# Fitting an antibody to a lipoyl-binding domain

An arginine stood out on the target, a lipoyl-binding domain-containing protein: a positive charge among acidic neighbors, with a long side chain for an antibody to lean against.

The target sequence: MVVRAKIRKIFMPALSSTMTEGKIVSWTAAEGDRVSKEDAVVVVESDKADMDVETFHDGIVAAVLVPAGESAPVGAPIALLAESEEEV

The starting antibody Fv: VH: EVQLLESGGGLVQPGGSLRLSCAASGFTFSNDLMSWVRQAPGKGLEWVSSINQNSGNTYYADSVKGRFTISRDNSKNTLYLQMNSLRAEDTAVYYCARDNVNKYPYYIIFDVWGQGTTVTVSS VL: QAVLTQPASLSASPGASASLTCTLRSGDEEGGQSDYWYQQKPGSPPQYLLRYNLFGKKQQGSGVPSRFSGSKDASANAGILLISGLQSEDEADYYCMIRRSNRYVFGGGTKLTVL

Antibody residues carry the prefix H: or L: for the heavy or light chain and are numbered sequentially along each chain. Unprefixed residues, such as that arginine, Arg34, belong to the target.

A script made each variant from the best design so far, called the parent. Every structure and outcome here came from computation, with nothing measured at the bench.

## The light chain's surface, from Thr28 to Arg34

The first variant was L:Leu54Phe/L:Ser101Gly. The leucine, in CDR-L2, shared a backbone hydrogen bond with Gly32 and nestled against Gly32, Arg34 and Ile60, while the serine grazed Asp39. Predicted binding was sharply reduced. No reliable pose emerged to show new contacts, though a phenyl ring may have fitted the leucine's niche poorly.

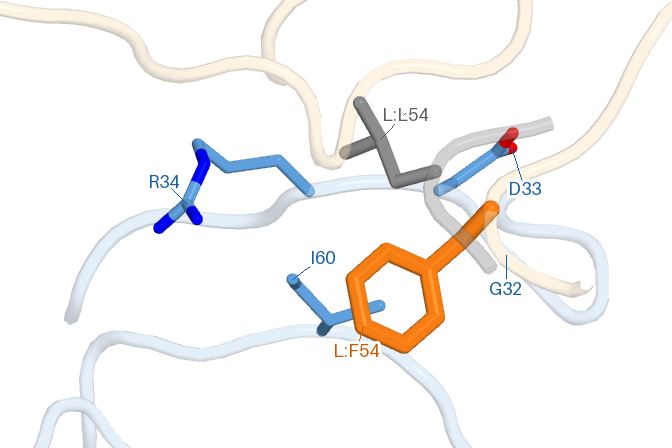
L:Leu54Phe beside Gly32, Arg34 and Ile60, with the old side chain gray, the new one orange and target residues blue. Dashes in these pictures mark polar contacts in a single prediction; only those that persist from model to model count as bonds in the text.

H:Tyr107Leu/L:Arg99Tyr replaced a CDR-H3 tyrosine resting on Ala30 and Glu31, and a CDR-L3 arginine that lay against Thr28 and hydrogen-bonded to its backbone. The calculation strongly disfavored the pair and left its placement uncertain. Losing either the broad ring or the arginine's flexible reach could have been responsible.

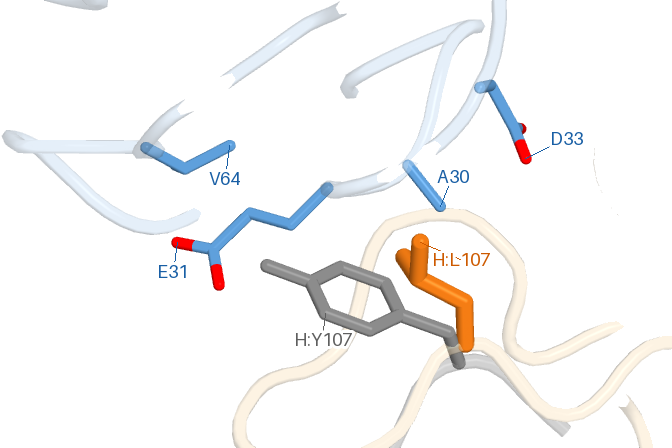
H:Tyr107Leu overlaid on the parent's pose, near Ala30 and Glu31.

In L:Gln33His/L:Arg100Gln, both original residues leaned on Arg34. The glutamine also hydrogen-bonded to its backbone, while L:Arg100 bonded to Ser36 and brought a like charge close to Arg34. Predicted affinity was far lower, with no dependable pose. Any relief from repulsion was perhaps outweighed by disturbed packing and hydrogen bonds.

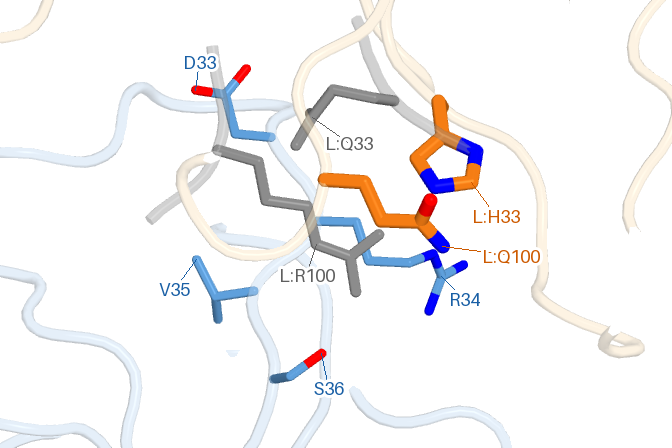
L:Gln33His/L:Arg100Gln around Arg34 and Ser36.

L:Tyr36His/L:Leu54Ile changed a tyrosine that brushed Ala30 and Asp33, along with the leucine beside Ile60. This was predicted to diminish binding greatly, and the geometry was unresolved. Isoleucine branches closer to the backbone than leucine, which might have mattered where that backbone met Gly32.

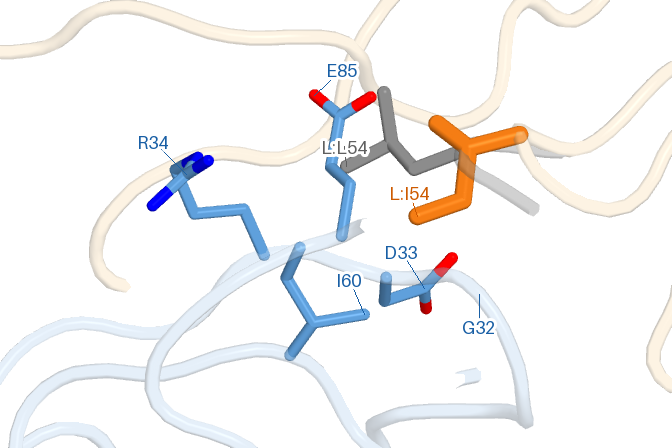
L:Leu54Ile with Gly32, Arg34 and Ile60.

L:Ser34His/L:Arg51Asn altered the partners of Asp33. The serine hydrogen-bonded to that aspartate and the Gly32 backbone; the framework arginine formed a salt bridge with it and bonded to the Glu31 backbone. The substitutions were expected to reduce affinity severely. New contacts could not be assigned, but a short, neutral asparagine could not have preserved the salt bridge, a plausible cost.

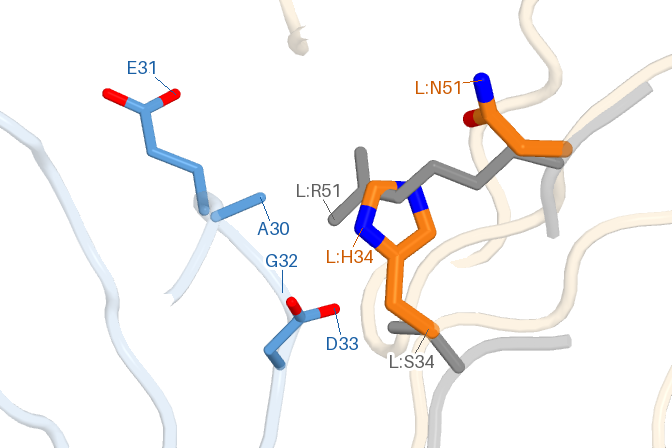
L:Ser34His/L:Arg51Asn on the parent's pose, facing Glu31, Gly32 and Asp33.

Next, L:Leu54Val/L:Arg99Trp exchanged the leucine against Gly32 and the arginine against Thr28. Predicted binding fell steeply, without a settled pose. Valine offers less reach than leucine, and tryptophan is rigid and uncharged, so either could have loosened the fit.

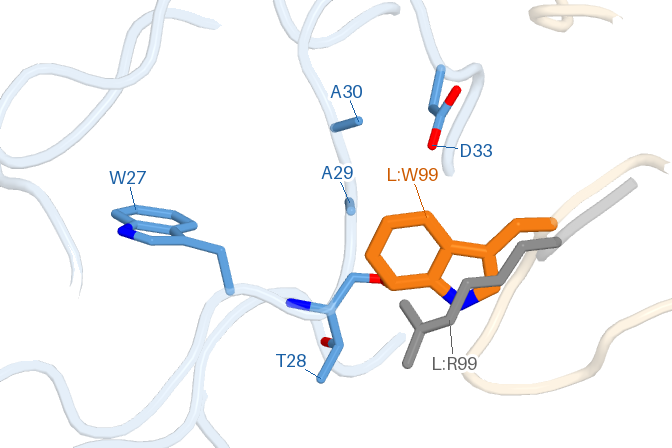
L:Arg99Trp near Trp27, Thr28 and Ala29.

L:Arg99Trp/L:Ser101Lys combined the same substitution at Thr28 with a change to the serine skimming Asp39. It was heavily disfavored by the calculation. Lysine can pair with aspartate, but no trustworthy structure supported that here, and any such gain was apparently insufficient.

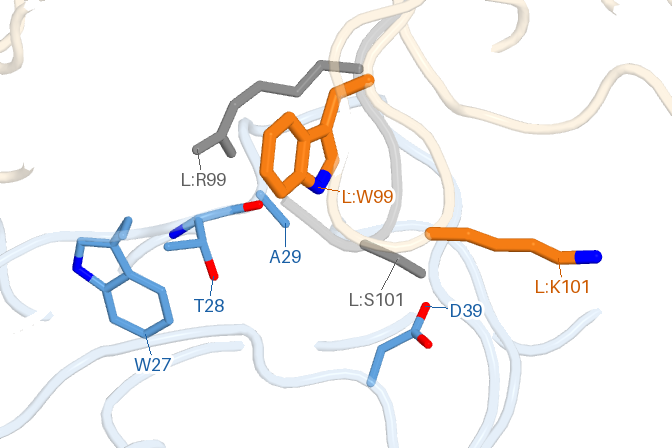
L:Arg99Trp/L:Ser101Lys superimposed on the parent near Thr28 and Asp39.

L:Ser34Arg/L:Asn53Phe replaced the serine bonded to Gly32 and Asp33, plus an asparagine that touched Gly32 and hydrogen-bonded to the Glu31 backbone. Predicted affinity dropped a long way. The arrangement remained uncertain, though both larger side chains may have crowded this close approach to the target backbone.

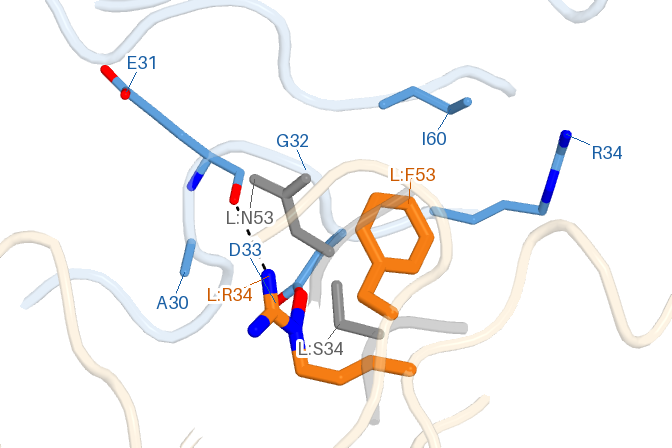
L:Ser34Arg/L:Asn53Phe alongside Glu31, Gly32 and Asp33.

## The rim and the center together

H:Phe110Met/L:Leu54Val changed a phenylalanine with no lasting target contact and the leucine between Arg34 and Ile60. Binding was predicted to be much weaker, and no clear pose formed. Every replacement of L:Leu54 had accompanied a large loss, suggesting that its shape mattered, although none was tested alone.

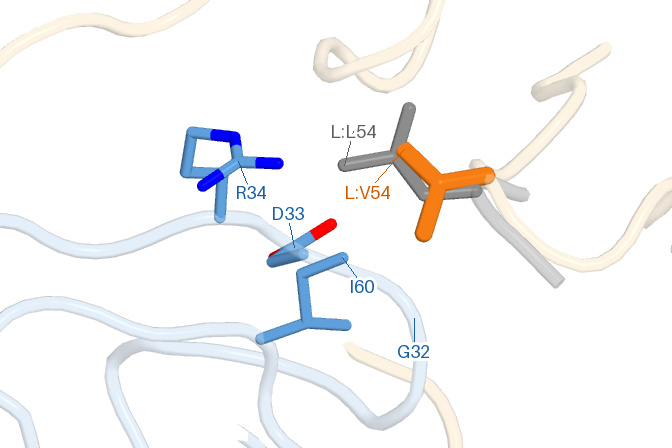
L:Leu54Val next to Gly32, Arg34 and Ile60.

With H:Tyr104Phe/L:Ser34Asp, the affected residues were a tyrosine lying on Glu31 and the serine bonded to Asp33. The calculation disfavored this variant by a wide margin and could not place it reliably. Putting a carboxylate beside Asp33 seemed a likelier problem than removing the tyrosine's hydroxyl.

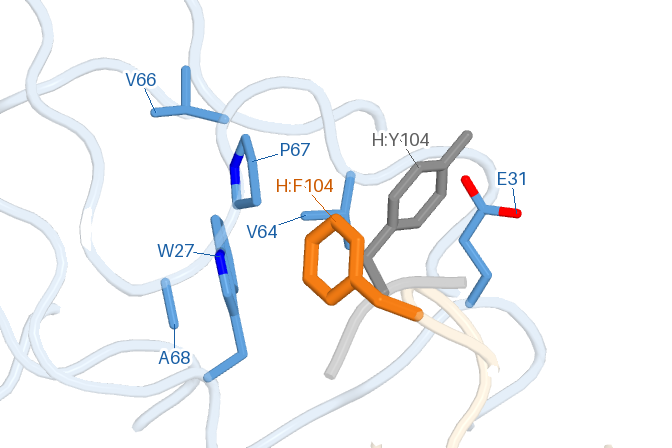
H:Tyr104Phe among Trp27, Glu31 and Val64.

H:Asn57Tyr/L:Arg99Trp replaced a CDR-H2 asparagine in faint contact with Asp52 and the arginine holding Thr28. Predicted binding was greatly reduced. Without a credible pose, the tyrosine's effect could not be separated from that of the recurring tryptophan.

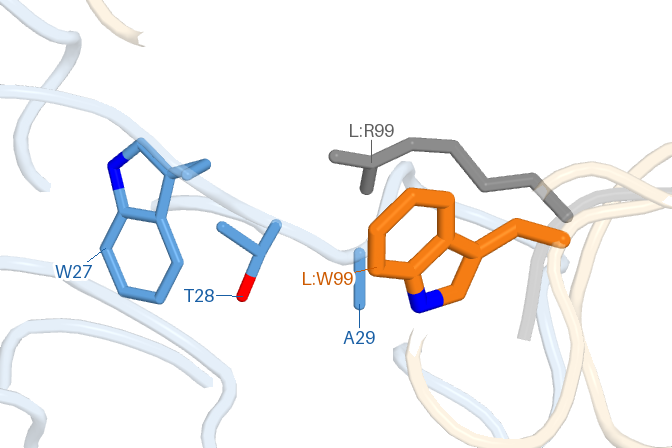
L:Arg99Trp overlaid on the parent beside Trp27, Thr28 and Ala29.

In H:Tyr106Pro/L:Arg99Trp, the arginine at Thr28 changed alongside a tyrosine that made no consistent target contact. The pair was expected to reduce affinity substantially, and its contacts were indeterminate. Proline's constrained backbone might have added a distortion of CDR-H3.

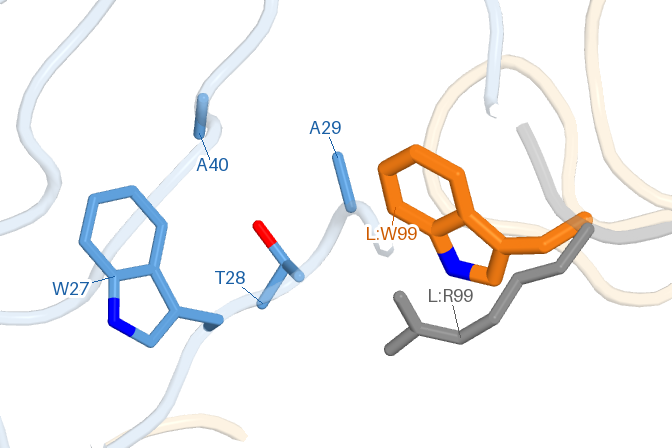
L:Arg99Trp on the parent's pose, with Thr28 and Ala40.

H:Val101Ile/L:Arg99Trp enlarged a valine that just reached Trp27 and Ala30, and again replaced Thr28's arginine partner. Predicted affinity was much lower, with the pose in doubt. Because the heavy-chain substitution was so mild, suspicion fell mainly on the tryptophan.

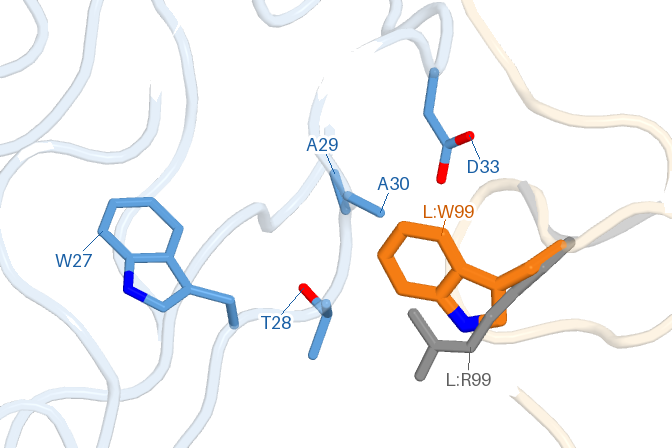
L:Arg99Trp superimposed on the parent near Thr28, Ala30 and Asp33.

L:Glu30Asp/L:Arg99Tyr shortened a glutamate at the fringe of Arg34 and swapped the same arginine for tyrosine. It was predicted to diminish binding markedly and gave no firm structure. Both aromatics had now fared poorly at L:99 with every partner substitution, perhaps because neither reproduced arginine's bond to the Thr28 backbone.

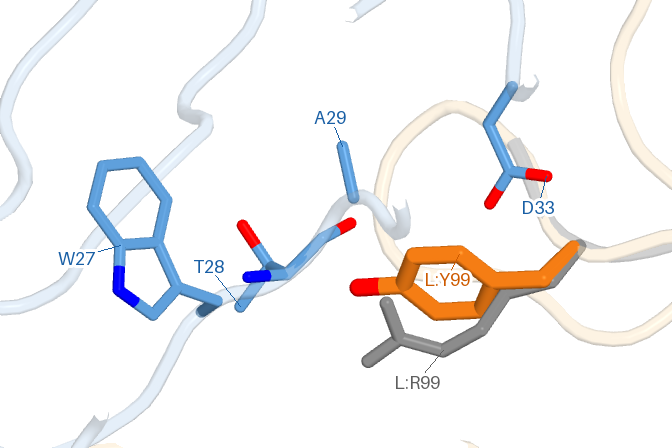
L:Arg99Tyr laid over the parent beside Thr28 and Asp33.

## CDR-H2 and the surface around Asp52

H:Asn52Trp/H:Asn57Arg replaced asparagines that only skirted Asp50 and Asp52, respectively. The pair was predicted to boost binding greatly and became the new parent.

H:Trp52 settled against Thr28, Ala40 and Val43. H:Arg57 lay along Ala40 and Asp52 and formed salt bridges with Asp52 and Glu54, while elsewhere H:Tyr104 lost its contact with Glu31. The gain probably came from covering nonpolar surface and complementing an acidic patch, though neither substitution could be credited separately.

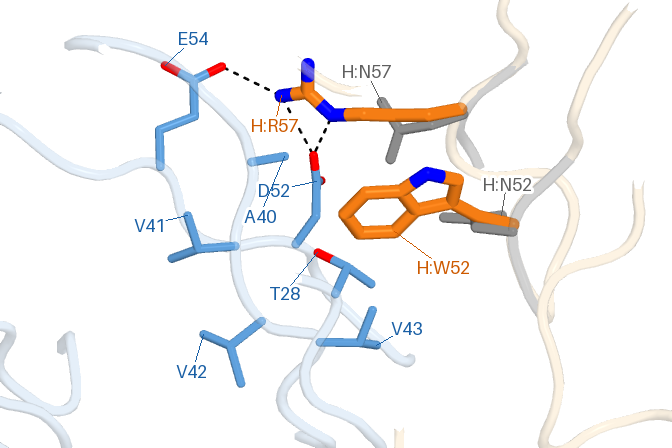
H:Asn52Trp/H:Asn57Arg near Thr28, Ala40, Val43, Asp52 and Glu54, with the old binder laid onto the new pose.

## CDR-L2 and the backbone at Glu31

On this parent, L:Asn53Met/L:Asn102Val removed asparagines that hydrogen-bonded to the backbones of Glu31 and Ala40, respectively. Predicted binding was drastically reduced, and the parent was kept. The pose was unreliable, but valine's side chain could not have kept a hydrogen bond, and methionine may have been too long beside Gly32.

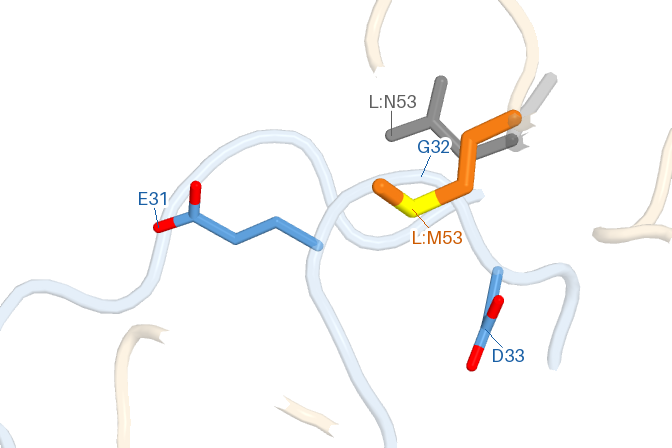
L:Asn53Met on the parent's pose, by Glu31, Gly32 and Asp33.

H:Tyr106Thr/L:Asn53Asp changed the tyrosine lacking a stable target contact and the asparagine at Glu31 and Gly32. Predicted affinity was higher, and both substitutions were carried forward. H:Thr106 lightly brushed Ala30, while L:Asp53 stayed against Gly32 but lost the bond to Glu31. These contacts did not explain the gain, though they suggested that size mattered more at L:53 than that bond.

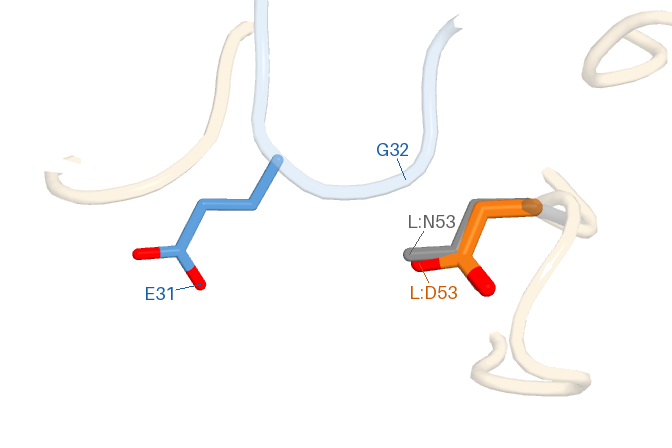
L:Asn53Asp beside Glu31 and Gly32.

## The whole interface

The best design carried H:Asn52Trp/H:Asn57Arg/H:Tyr106Thr/L:Asn53Asp. Its predicted binding was far better than the starting design's, with moderate confidence in the modelled interface.

Its sequence: VH: EVQLLESGGGLVQPGGSLRLSCAASGFTFSNDLMSWVRQAPGKGLEWVSSIWQNSGRTYYADSVKGRFTISRDNSKNTLYLQMNSLRAEDTAVYYCARDNVNKYPTYIIFDVWGQGTTVTVSS VL: QAVLTQPASLSASPGASASLTCTLRSGDEEGGQSDYWYQQKPGSPPQYLLRYDLFGKKQQGSGVPSRFSGSKDASANAGILLISGLQSEDEADYYCMIRRSNRYVFGGGTKLTVL

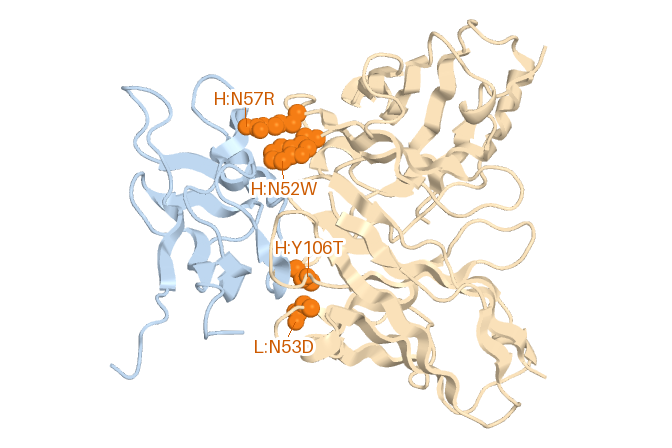
The final complex, with the target pale blue, the binder pale orange and side chains that differ from the start as orange spheres.

The predictions favored a light chain closely fitted to the stretch from Glu31 to Arg34. That meant a small hydrogen-bonding serine at L:34 and a positive arginine at L:51 for Asp33, a compact polar residue at L:53, and leucine at L:54 against Arg34 and Ile60. L:Gln33 and L:Arg100 flanked Arg34, and the unvaried L:Phe55 covered Ile60 and Ala62. Further along, L:Arg99 and H:Tyr107 hydrogen-bonded to the Thr28 backbone, and L:Asn102 to that of Ala40.

In CDR-H2, the calculation favored a large aromatic at H:52 over Thr28, Ala40 and Val43, together with a long, positive side chain at H:57 for Asp52 and Glu54.

It disfavored variants with aromatics at L:99, reshaped hydrophobes at L:54, bulky or acidic residues at L:34, or large nonpolar ones at L:53. Because substitutions always came in pairs, these preferences remained inferences. Overall, the predictions favored preserving the snug fit along the target backbone and adding size and complementary charge where CDR-H2 had scarcely reached the surface.